# Designing a binder for a DUF4354 family protein

The target is a DUF4354 family protein from Gammaproteobacteria, and the sequence used here may be just one domain of it. The binder is a minibinder of 91 residues. Every structure here is a model, and whether each change helps or hurts binding is likewise a computed prediction that no experiment has checked.

Target sequence: MYATEKSHGSISIGTNNAYTKTFDIALAKLSGGDIDLSKMCLKAYGRNNQVFNADTVDEALLSGVLKQGGMVKGIAVFADNNDAVLDATLVKISDNCH

Starting binder: DEILKIEYNFYDPEDGFSSTLTFEISRKKLKKIKRDYRRLKKRNGKRFTEESRAEIASLANQLGDGIKITSIKDEDLAEELLHSLFGIKKL

This is the structural model for those sequences.
Amino acid sequence: MYATEKSHGSISIGTNNAYTKTFDIALAKLSGGDIDLSKMCLKAYGRNNQVFNADTVDEALLSGVLKQGGMVKGIAVFADNNDAVLDATLVKISDNCH
Amino acid sequence: DEILKIEYNFYDPEDGFSSTLTFEISRKKLKKIKRDYRRLKKRNGKRFTEESRAEIASLANQLGDGIKITSIKDEDLAEELLHSLFGIKKL
């Protein structure tokens, strides 16, 4: 999987803050068996072992079965009230979506 | 009716562009847009479909009617702002 930052932003309303980081994702299945993307989720990893779950993900990244040699592309949006999400540089697909 | 002042900062590293957007919106209007966004997200979960993208763009346009944007791709900026405002339960 390749994840490249597409954009990031912050918003302030009074004392409340929110932060977003958006990635361009390319997920390729180079080896092993097929993977059912509908059972998977995306996680971003920041500093100090922080983990962020995706807020919104393109359907192509989470639908159908990705066969060996196949590739899917799309965007994924990560959002948090803490600006630590802006330090996330690693995105992985996971079967632990809880 | 309370008027909220919102500051939004956006950065696109590919083009090297940044924008700072400051705008005001009534609490009632913001609540309505937030409620419609949450309803959309409950229906679709976290997935972007072709249908949900069109609905998100429509909500972003409603938000963007009062926004002065100085960067390119105003529709993309409004959608990113919508995710920033409402992708998190508490804002």

The starting design has no pose the modelling can commit to, so nothing reliable can be said about which of its residues meet the target. From here, replacements are tried on the best design so far, called the running best. A name such as K41R means that the binder's Lys41 becomes Arg.

## Helix 1 and the loop after it

The first variant is K41R + F48L. Residue 41 is in the binder's helix 1 and residue 48 in the loop that follows. With no settled starting pose, the contacts of Lys41 and Phe48 are unknown.

K41R + F48L on this binder: predicted to bind the target far more tightly. Both replacements are carried forward. In the model, Arg41 forms a salt bridge with the target's Asp55 and hydrogen bonds to that residue's backbone and to Thr56. Leu48 rests against Thr56, Asp58 and Ile75, while its backbone pairs with Val57 and Glu59. A positive side chain beside Asp55 and a greasy one beside Ile75 both make chemical sense, but the variant cannot say which matters more.

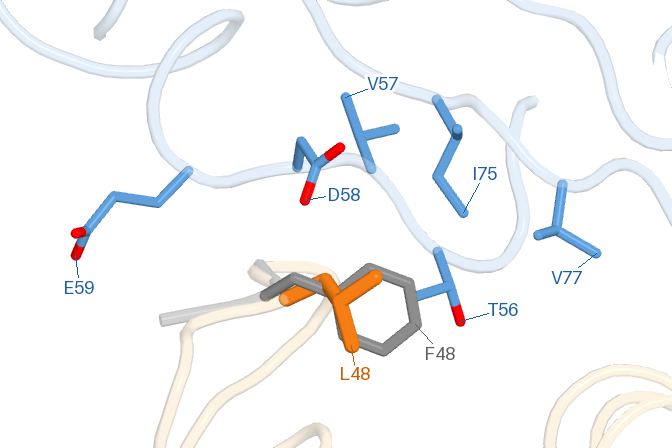
Close-up of F48L, with the old side chain in gray, the new one in orange and target residues Thr56, Val57, Asp58, Glu59, Ile75 and Val77 in blue. Throughout, dashed lines are the polar contacts of just the one model drawn; only those that persist from model to model count as bonds in the text.

Next comes L30S + R47L + E80Y. Leu30, in helix 1, has only slight contact with the target's Ile13. Arg47, in the loop, grazes Val57, Glu59 and Leu62. Glu80, in helix 3, hydrogen bonds to Ser7, Thr20 and Thr22.

The L30S + R47L + E80Y variant is likely to bind the target less avidly than the running best, which stays as it was. Leu47 settles against Leu62, but Ser30 and Tyr80 hold no steady contact. One possible cost is at position 80, where three hydrogen bonds disappear, though three changes made together cannot be separated.

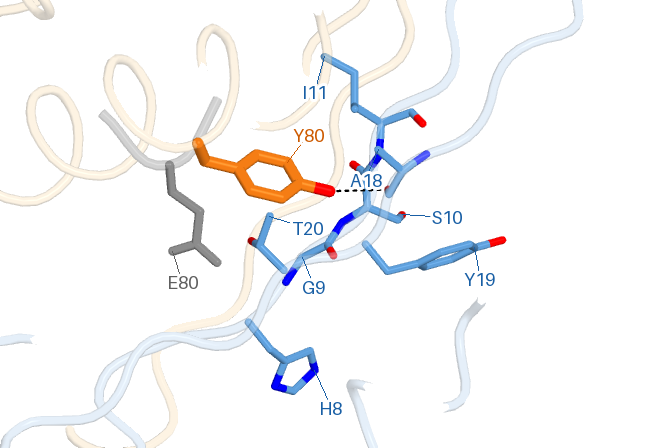
Close-up of E80Y, with target residues His8, Gly9, Ser10, Ile11, Ala18, Tyr19 and Thr20.

R53V + I88N pairs helix 2 with the loop near the binder's C-terminus. Arg53 sits near the target's Lys6, a like charge, and Ile88 lies against Ala18 and Asn81.

If the binder undergoes R53V + I88N, its complex with the target is expected to form less readily, so neither replacement is kept. Val53 makes no steady contact, and Asn88 only brushes Asp80. Swapping greasy Ile88 for a polar side chain probably gives up packing against Ala18.

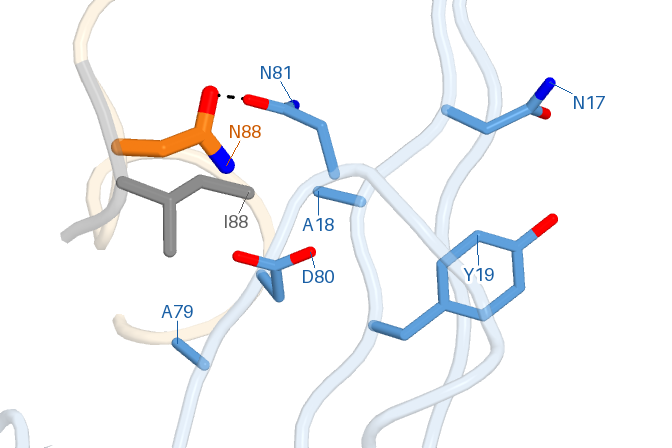
Close-up of I88N, with target residues Asn17, Ala18, Tyr19, Ala79, Asp80 and Asn81.

## Strand 1 and its partners

P13K + H83I changes the loop after strand 1 and a position in helix 3. Pro13 touches the target's Glu5 and Lys6. His83 hydrogen bonds to Asp55 and lies against Thr56 and Val77.

The P13K + H83I variant should bind the target much more tightly than the running best, by prediction. Both replacements join K41R and F48L in the new running best. Lys13 stays against Glu5, and its backbone now pairs with that of Lys6. Ile83 gives up the hydrogen bond but nestles against Thr20, Asp55 and Val77. A plausible reason is that Ile suits Val77 better than His does, although Lys13 may contribute as much.

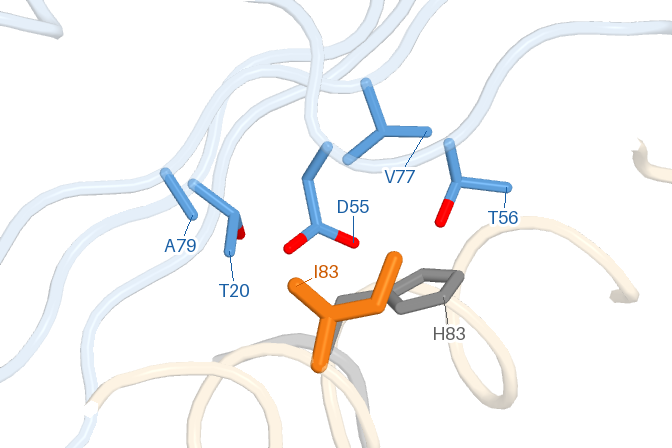
Close-up of H83I, with target residues Thr20, Asp55, Thr56, Val77 and Ala79.

In I6T + R47N, the first position is in strand 1, where Ile6 covers the target's Ile11 and Ile13. The second is in the loop, where Arg47 now rests on Glu59.

I6T + R47N on this binder: predicted to bind the target far more loosely. The running best is unchanged. Thr6 keeps Ile11 but loses Ile13, and Asn47 just grazes Val57 and Leu62. Thr is smaller and more polar than Ile, which probably weakens the greasy contact, while the loss at Arg47 may add to the damage.

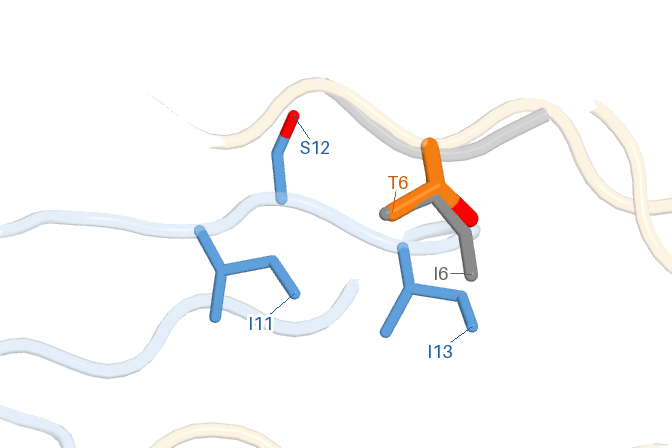
Close-up of I6T, with target residues Ile11, Ser12 and Ile13.

K5T + K46I + T49S follows. Lys5, in strand 1, skims Ser12, Ile13 and Gly14. In the loop, Lys46 hydrogen bonds to the backbone of Ala54, lies along Ala54 and Asp55, and pairs its own backbone with Val57. Thr49 leans on Glu59.

The K5T + K46I + T49S variant is likely to bind the target far less avidly than the running best, and is set aside. Thr5 touches what Lys5 did. Ile46 keeps Asp55 and the backbone pairing but loses Ala54, and Ser49 has a weaker hold on Glu59. Elsewhere, Arg41 loses its hydrogen bond to Thr56, while Arg47 gains bonds to the backbones of Ser38 and Leu62. These modest shifts do not explain so large a drop.

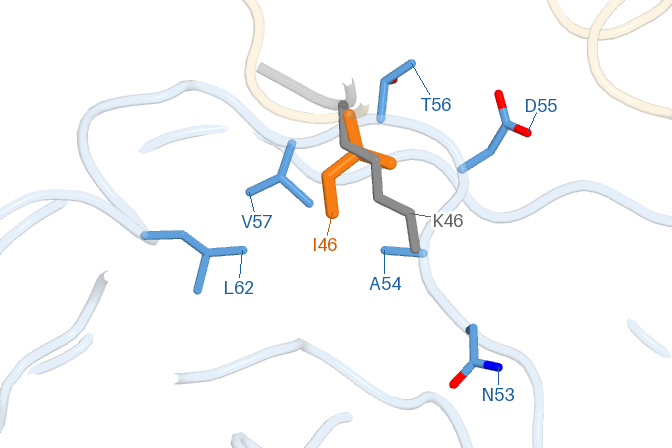
Close-up of K46I, with target residues Asn53, Ala54, Asp55, Thr56, Val57 and Leu62.

With F10Y + L85Q, strand 1 and helix 3 change together. Phe10 lies against the target's Ser7, and Leu85 against Ile11.

If the binder undergoes F10Y + L85Q, its complex with the target is predicted to form less readily, and the running best stands. Tyr10 keeps its place on Ser7, whereas Gln85 has no steady partner. The lost greasy contact with Ile11 is the likelier cause.

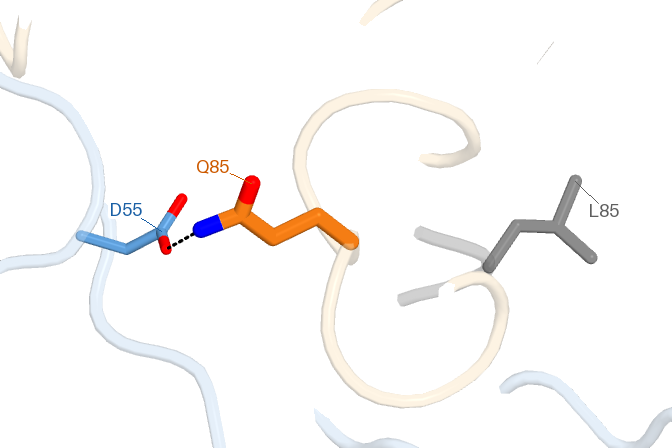
Close-up of L85Q, with the old binder laid onto the new pose and target residue Asp55 drawn.

F10L + R53L returns to two positions already seen. Phe10 again covers Ser7. Arg53, in the current pose, forms a salt bridge with Asp58 and rests against Ile75.

The F10L + R53L variant should, by prediction, bind the target less tightly than the running best, so both residues revert. Leu10 has faint contact with Ser7, His8 and Gly9, and Leu53 has none that lasts. An uncharged side chain cannot replace Arg53's salt bridge with Asp58, which may be the main loss.

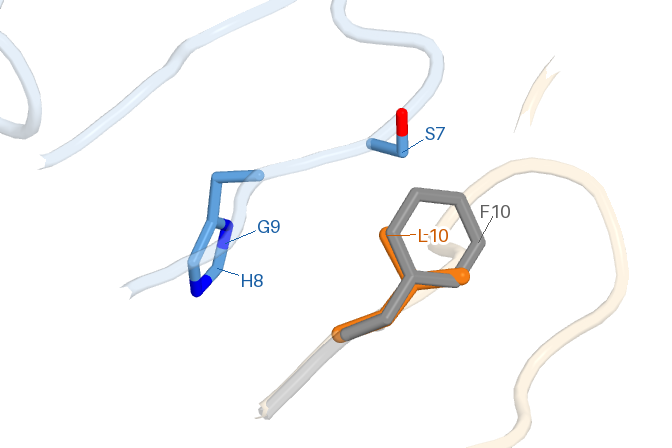
Close-up of F10L, with target residues Ser7, His8 and Gly9.

## Helix 3 and the C-terminal tail

E80R + S84Q + K90T targets helix 3 and the tail. Glu80 hydrogen bonds to Ser7, Thr20, Thr22 and the backbone of Gly9, and also lies against Ser7, His8 and Thr20. Ser84 touches Ile11, and the backbone of Lys90 hydrogen bonds to Asn81.

E80R + S84Q + K90T on this binder: predicted to bind the target more loosely. None of the three is kept. Gln84 gains hydrogen bonds to Thr20 and the backbone of Gly9, and Thr90 bonds to Asn16. Arg80, however, keeps only the hydrogen bond to Ser7 and places its positive charge near Lys6. That repulsion may outweigh the gains.

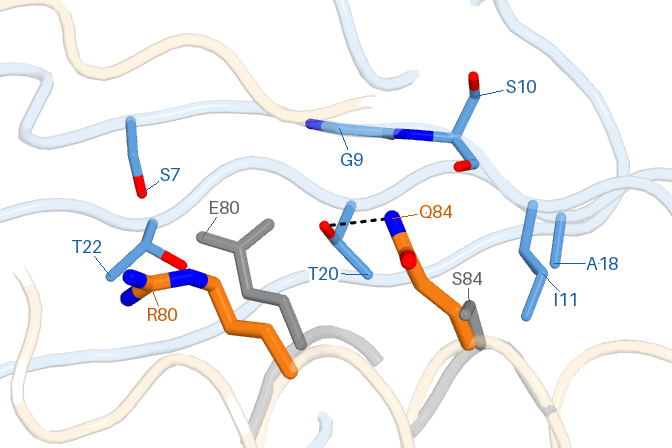
Close-up of E80R and S84Q, with target residues Ser7, Gly9, Ser10, Ile11, Ala18, Thr20 and Thr22.

L48S + L91Q trims two greasy side chains. Leu48 lies against Thr56 and Ile75, with its backbone paired to Val57 and Glu59. Leu91, at the very end of the chain, covers Ile11, Ile13, Asn16 and Asn17.

The L48S + L91Q variant is likely to bind the target less avidly than the running best, which is retained. Ser48 keeps the backbone pairing but not the side-chain contacts, and Gln91 finds no steady partner. Lost greasy contact at one or both positions is a reasonable explanation.

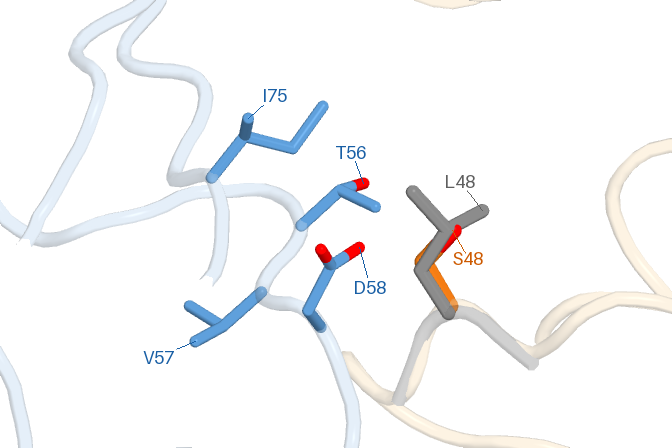
Close-up of L48S, with target residues Thr56, Val57, Asp58 and Ile75.

## The loop and the charged neighbors

K46Y + L48S changes two nearby loop positions. Lys46 still bonds to the backbone of Ala54 and pairs with Val57, and Leu48 makes the contacts just described.

If the binder undergoes K46Y + L48S, its complex with the target is expected to form far less readily. The running best does not change. The whole pose shifts: Tyr46 merely grazes Asp58, Ser48 touches nothing steadily, and Arg41 loses its hydrogen bond to the backbone of Asp55. Bulky, aromatic Tyr46 may not fit where Lys46 sat, but the pair cannot be untangled.

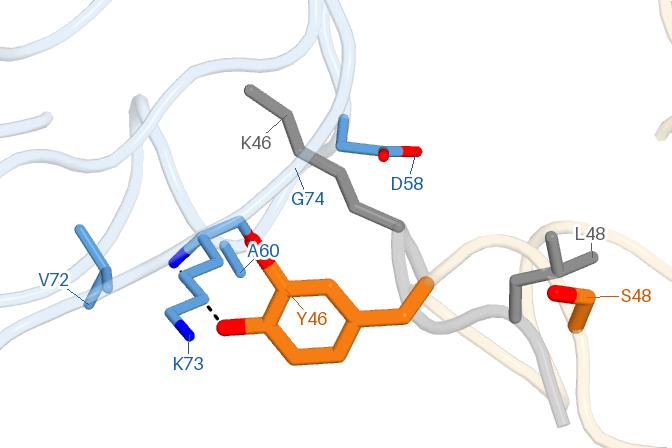
Close-up of K46Y and L48S, with the old binder laid onto the new pose and target residues Asp58, Ala60, Val72, Lys73 and Gly74.

K13I + L81E comes next. Lys13 lies against Glu5 and pairs its backbone with Lys6, while Leu81, in helix 3, scarcely reaches Ile11.

The K13I + L81E variant should, by prediction, bind the target far less tightly than the running best, and is dropped. Ile13 keeps the backbone pairing and touches both Glu5 and Lys6. Glu81 even gains hydrogen bonds to Ser7, Thr20 and Thr22. Yet Glu80 loses its bond to Ser7, and Asp76 its salt bridge with Lys6. The new contacts may replace good ones instead of adding to them, but the size of the drop remains unexplained.

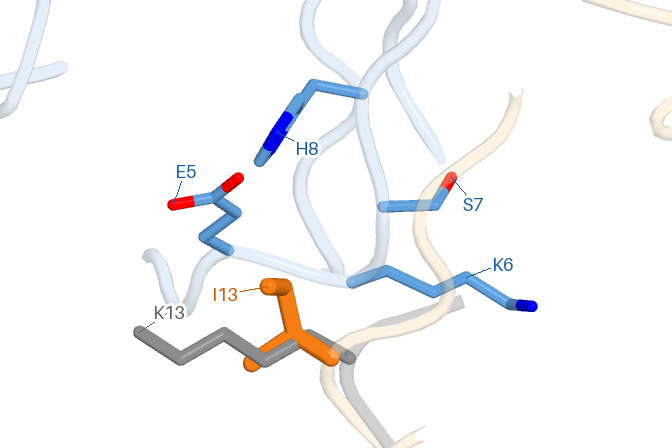
Close-up of K13I, with target residues Glu5, Lys6, Ser7 and His8.

In E7Q + S84T, Glu7 of strand 1 pairs its backbone with Ser12, and Ser84 of helix 3 rests on Ile11.

E7Q + S84T on this binder: predicted to bind the target more loosely. Neither is adopted. Gln7 keeps the backbone pairing. Thr84 reaches Ser10, Ile11, Ala18, Tyr19 and Thr20, and hydrogen bonds to Thr20. On contacts alone this looks like an improvement, so they do not account for the result.

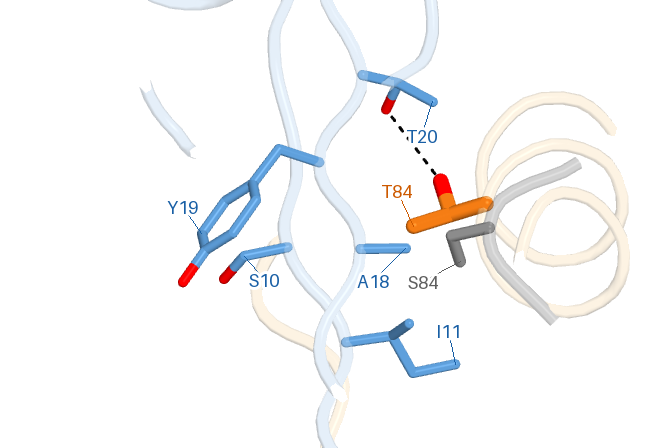
Close-up of S84T, with target residues Ser10, Ile11, Ala18, Tyr19 and Thr20.

## Around Glu80

D12Q + E80Q removes two negative charges. Asp12, in strand 1, lightly touches Lys6 and Ser7, and Glu80 has its full set of hydrogen bonds.

The D12Q + E80Q variant is likely to bind the target about as well as the running best, which is kept. Gln12 makes the same light contacts. Gln80 holds on to Ser7, Thr20 and Thr22 but loses the bond to Gly9's backbone. Being polar, Gln can still hydrogen bond without a charge, which may be why little changes.

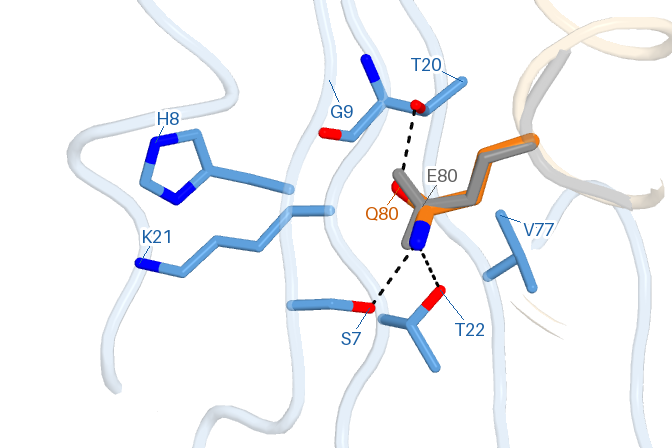
Close-up of E80Q, with target residues Ser7, His8, Gly9, Thr20, Lys21, Thr22 and Val77.

I6L + D76H + E80T touches strand 1 and helix 3. Ile6 covers Ile11 and Ile13, Asp76 forms a salt bridge with Lys6, and Glu80 is as before.

If the binder undergoes I6L + D76H + E80T, its complex with the target is predicted to form about as readily, and the running best stays in place. Leu6 still covers Ile13. His76 hydrogen bonds to Ser7, while Thr80 only skims Ser7, Thr20 and Thr22. Glu14 picks up a salt bridge with Lys6. New polar contacts may be offsetting the lost ones.

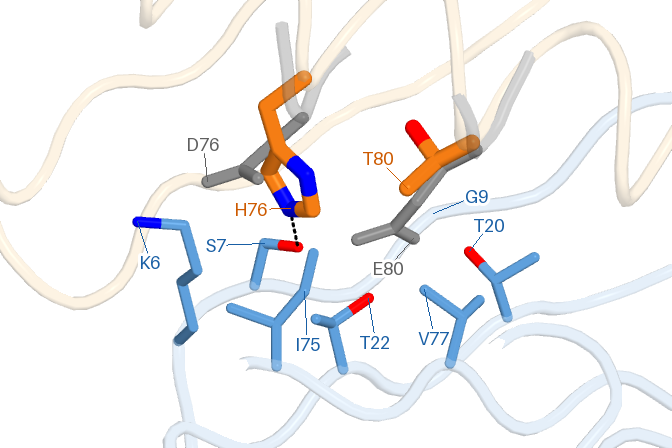
Close-up of E80T and D76H, with target residues Lys6, Ser7, Gly9, Thr20, Thr22, Ile75 and Val77.

## The loop and the strand together

L48K + I88Y revisits two greasy positions. Leu48 lies against Thr56 and Ile75, and Ile88 against Ala18, Ala79 and Asp80.

The L48K + I88Y variant should, by prediction, bind the target less tightly than the running best, so both are rejected. Lys48 keeps the backbone pairing and touches Thr56, Asp58 and Ile75. Tyr88 hydrogen bonds to the backbone of Ala79 but leaves Ala18. A charged side chain is probably less at ease beside Ile75, though the contacts explain the drop only in part.

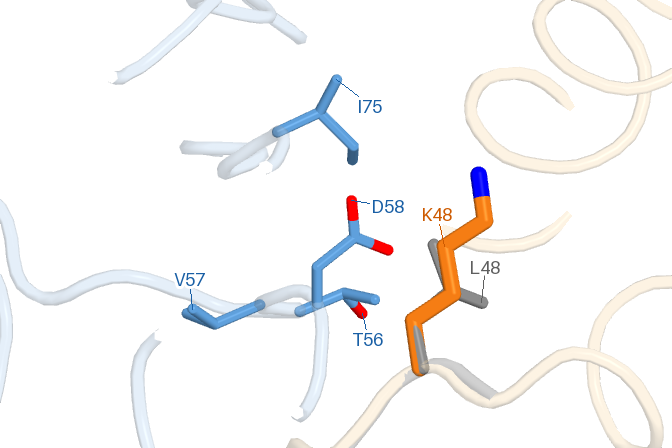
Close-up of L48K, with target residues Thr56, Val57, Asp58 and Ile75.

F10Y + K46I + E79L combines two replacements seen earlier with a new one. Phe10 lies on Ser7, Lys46 bonds to the backbone of Ala54, and Glu79, in helix 3, barely meets Ile75.

F10Y + K46I + E79L on this binder: predicted to bind the target more tightly. All three are carried forward. Tyr10 stays on Ser7. Ile46 keeps its backbone pairing and now reaches Leu62 as well as Asp55, while Leu79 lightly touches Thr56, Ile75 and Val77. Greasier side chains near Leu62 and Ile75 may help. F10Y and K46I each appeared earlier in a weaker variant, so their effect may depend on the company they keep.

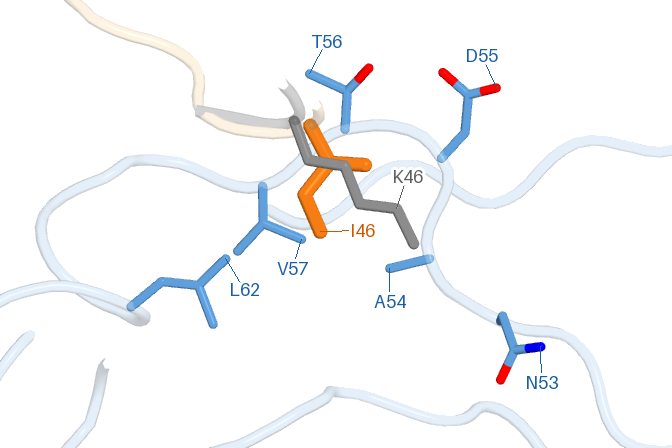
Close-up of K46I, with target residues Asn53, Ala54, Asp55, Thr56, Val57 and Leu62.

This last variant is the overall best, predicted to bind far more tightly than the starting design. It carries F10Y, P13K, K41R, K46I, F48L, E79L and H83I, and its modelled interface is confident.

Final binder: DEILKIEYNYYDKEDGFSSTLTFEISRKKLKKIKRDYRRLRKRNGIRLTEESRAEIASLANQLGDGIKITSIKDEDLALELLISLFGIKKL

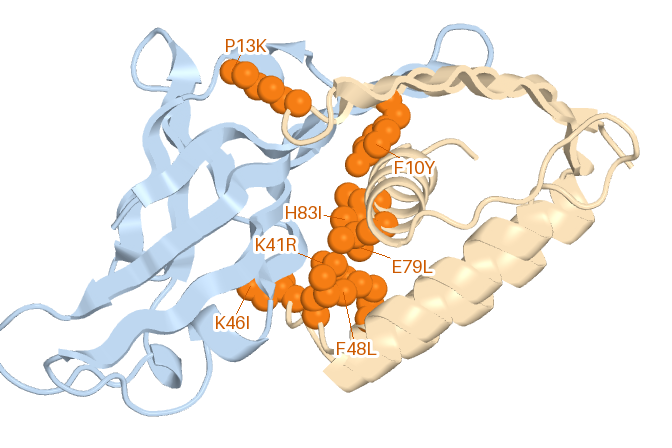
The whole final complex, with the target in pale blue, the binder in pale orange and the side chains that differ from the start as orange spheres.

## What this target wants from a binder

The predictions favor a greasy face against the target's Ile11 and Ile13. Ile6, Leu85, Ile88 and Leu91 supply it in the final model. Leu at position 6 appears tolerable, while variants with polar replacements at these positions all fall behind. So does the one with Tyr88.

A second greasy area surrounds Ile75 and Val77, served by Leu48 and Ile83. Ser or Lys at position 48 appears only in weaker variants, always alongside another change. In the same loop, Ile46 is favored in the final combination, though not in an earlier one, and Tyr46 is best avoided.

Charge should be matched. Arg41 suits Asp55 and Arg53 suits Asp58, while Asp12 and Asp76 suit Lys6, although Gln12 and His76 each appear in a variant that holds level. Position 80 favors a side chain that can hydrogen bond to Ser7, Thr20 and Thr22. Glu and Gln both do so, and Thr seems acceptable with compensating changes. Tyr and Arg look like poor choices, though neither was tried alone.

Finally, extra contacts are no guarantee. Gln84, Thr84 and Glu81 all add contacts in variants that are predicted to be weaker. Because every lesson here comes from combined replacements, each is best treated as a lead to test one position at a time.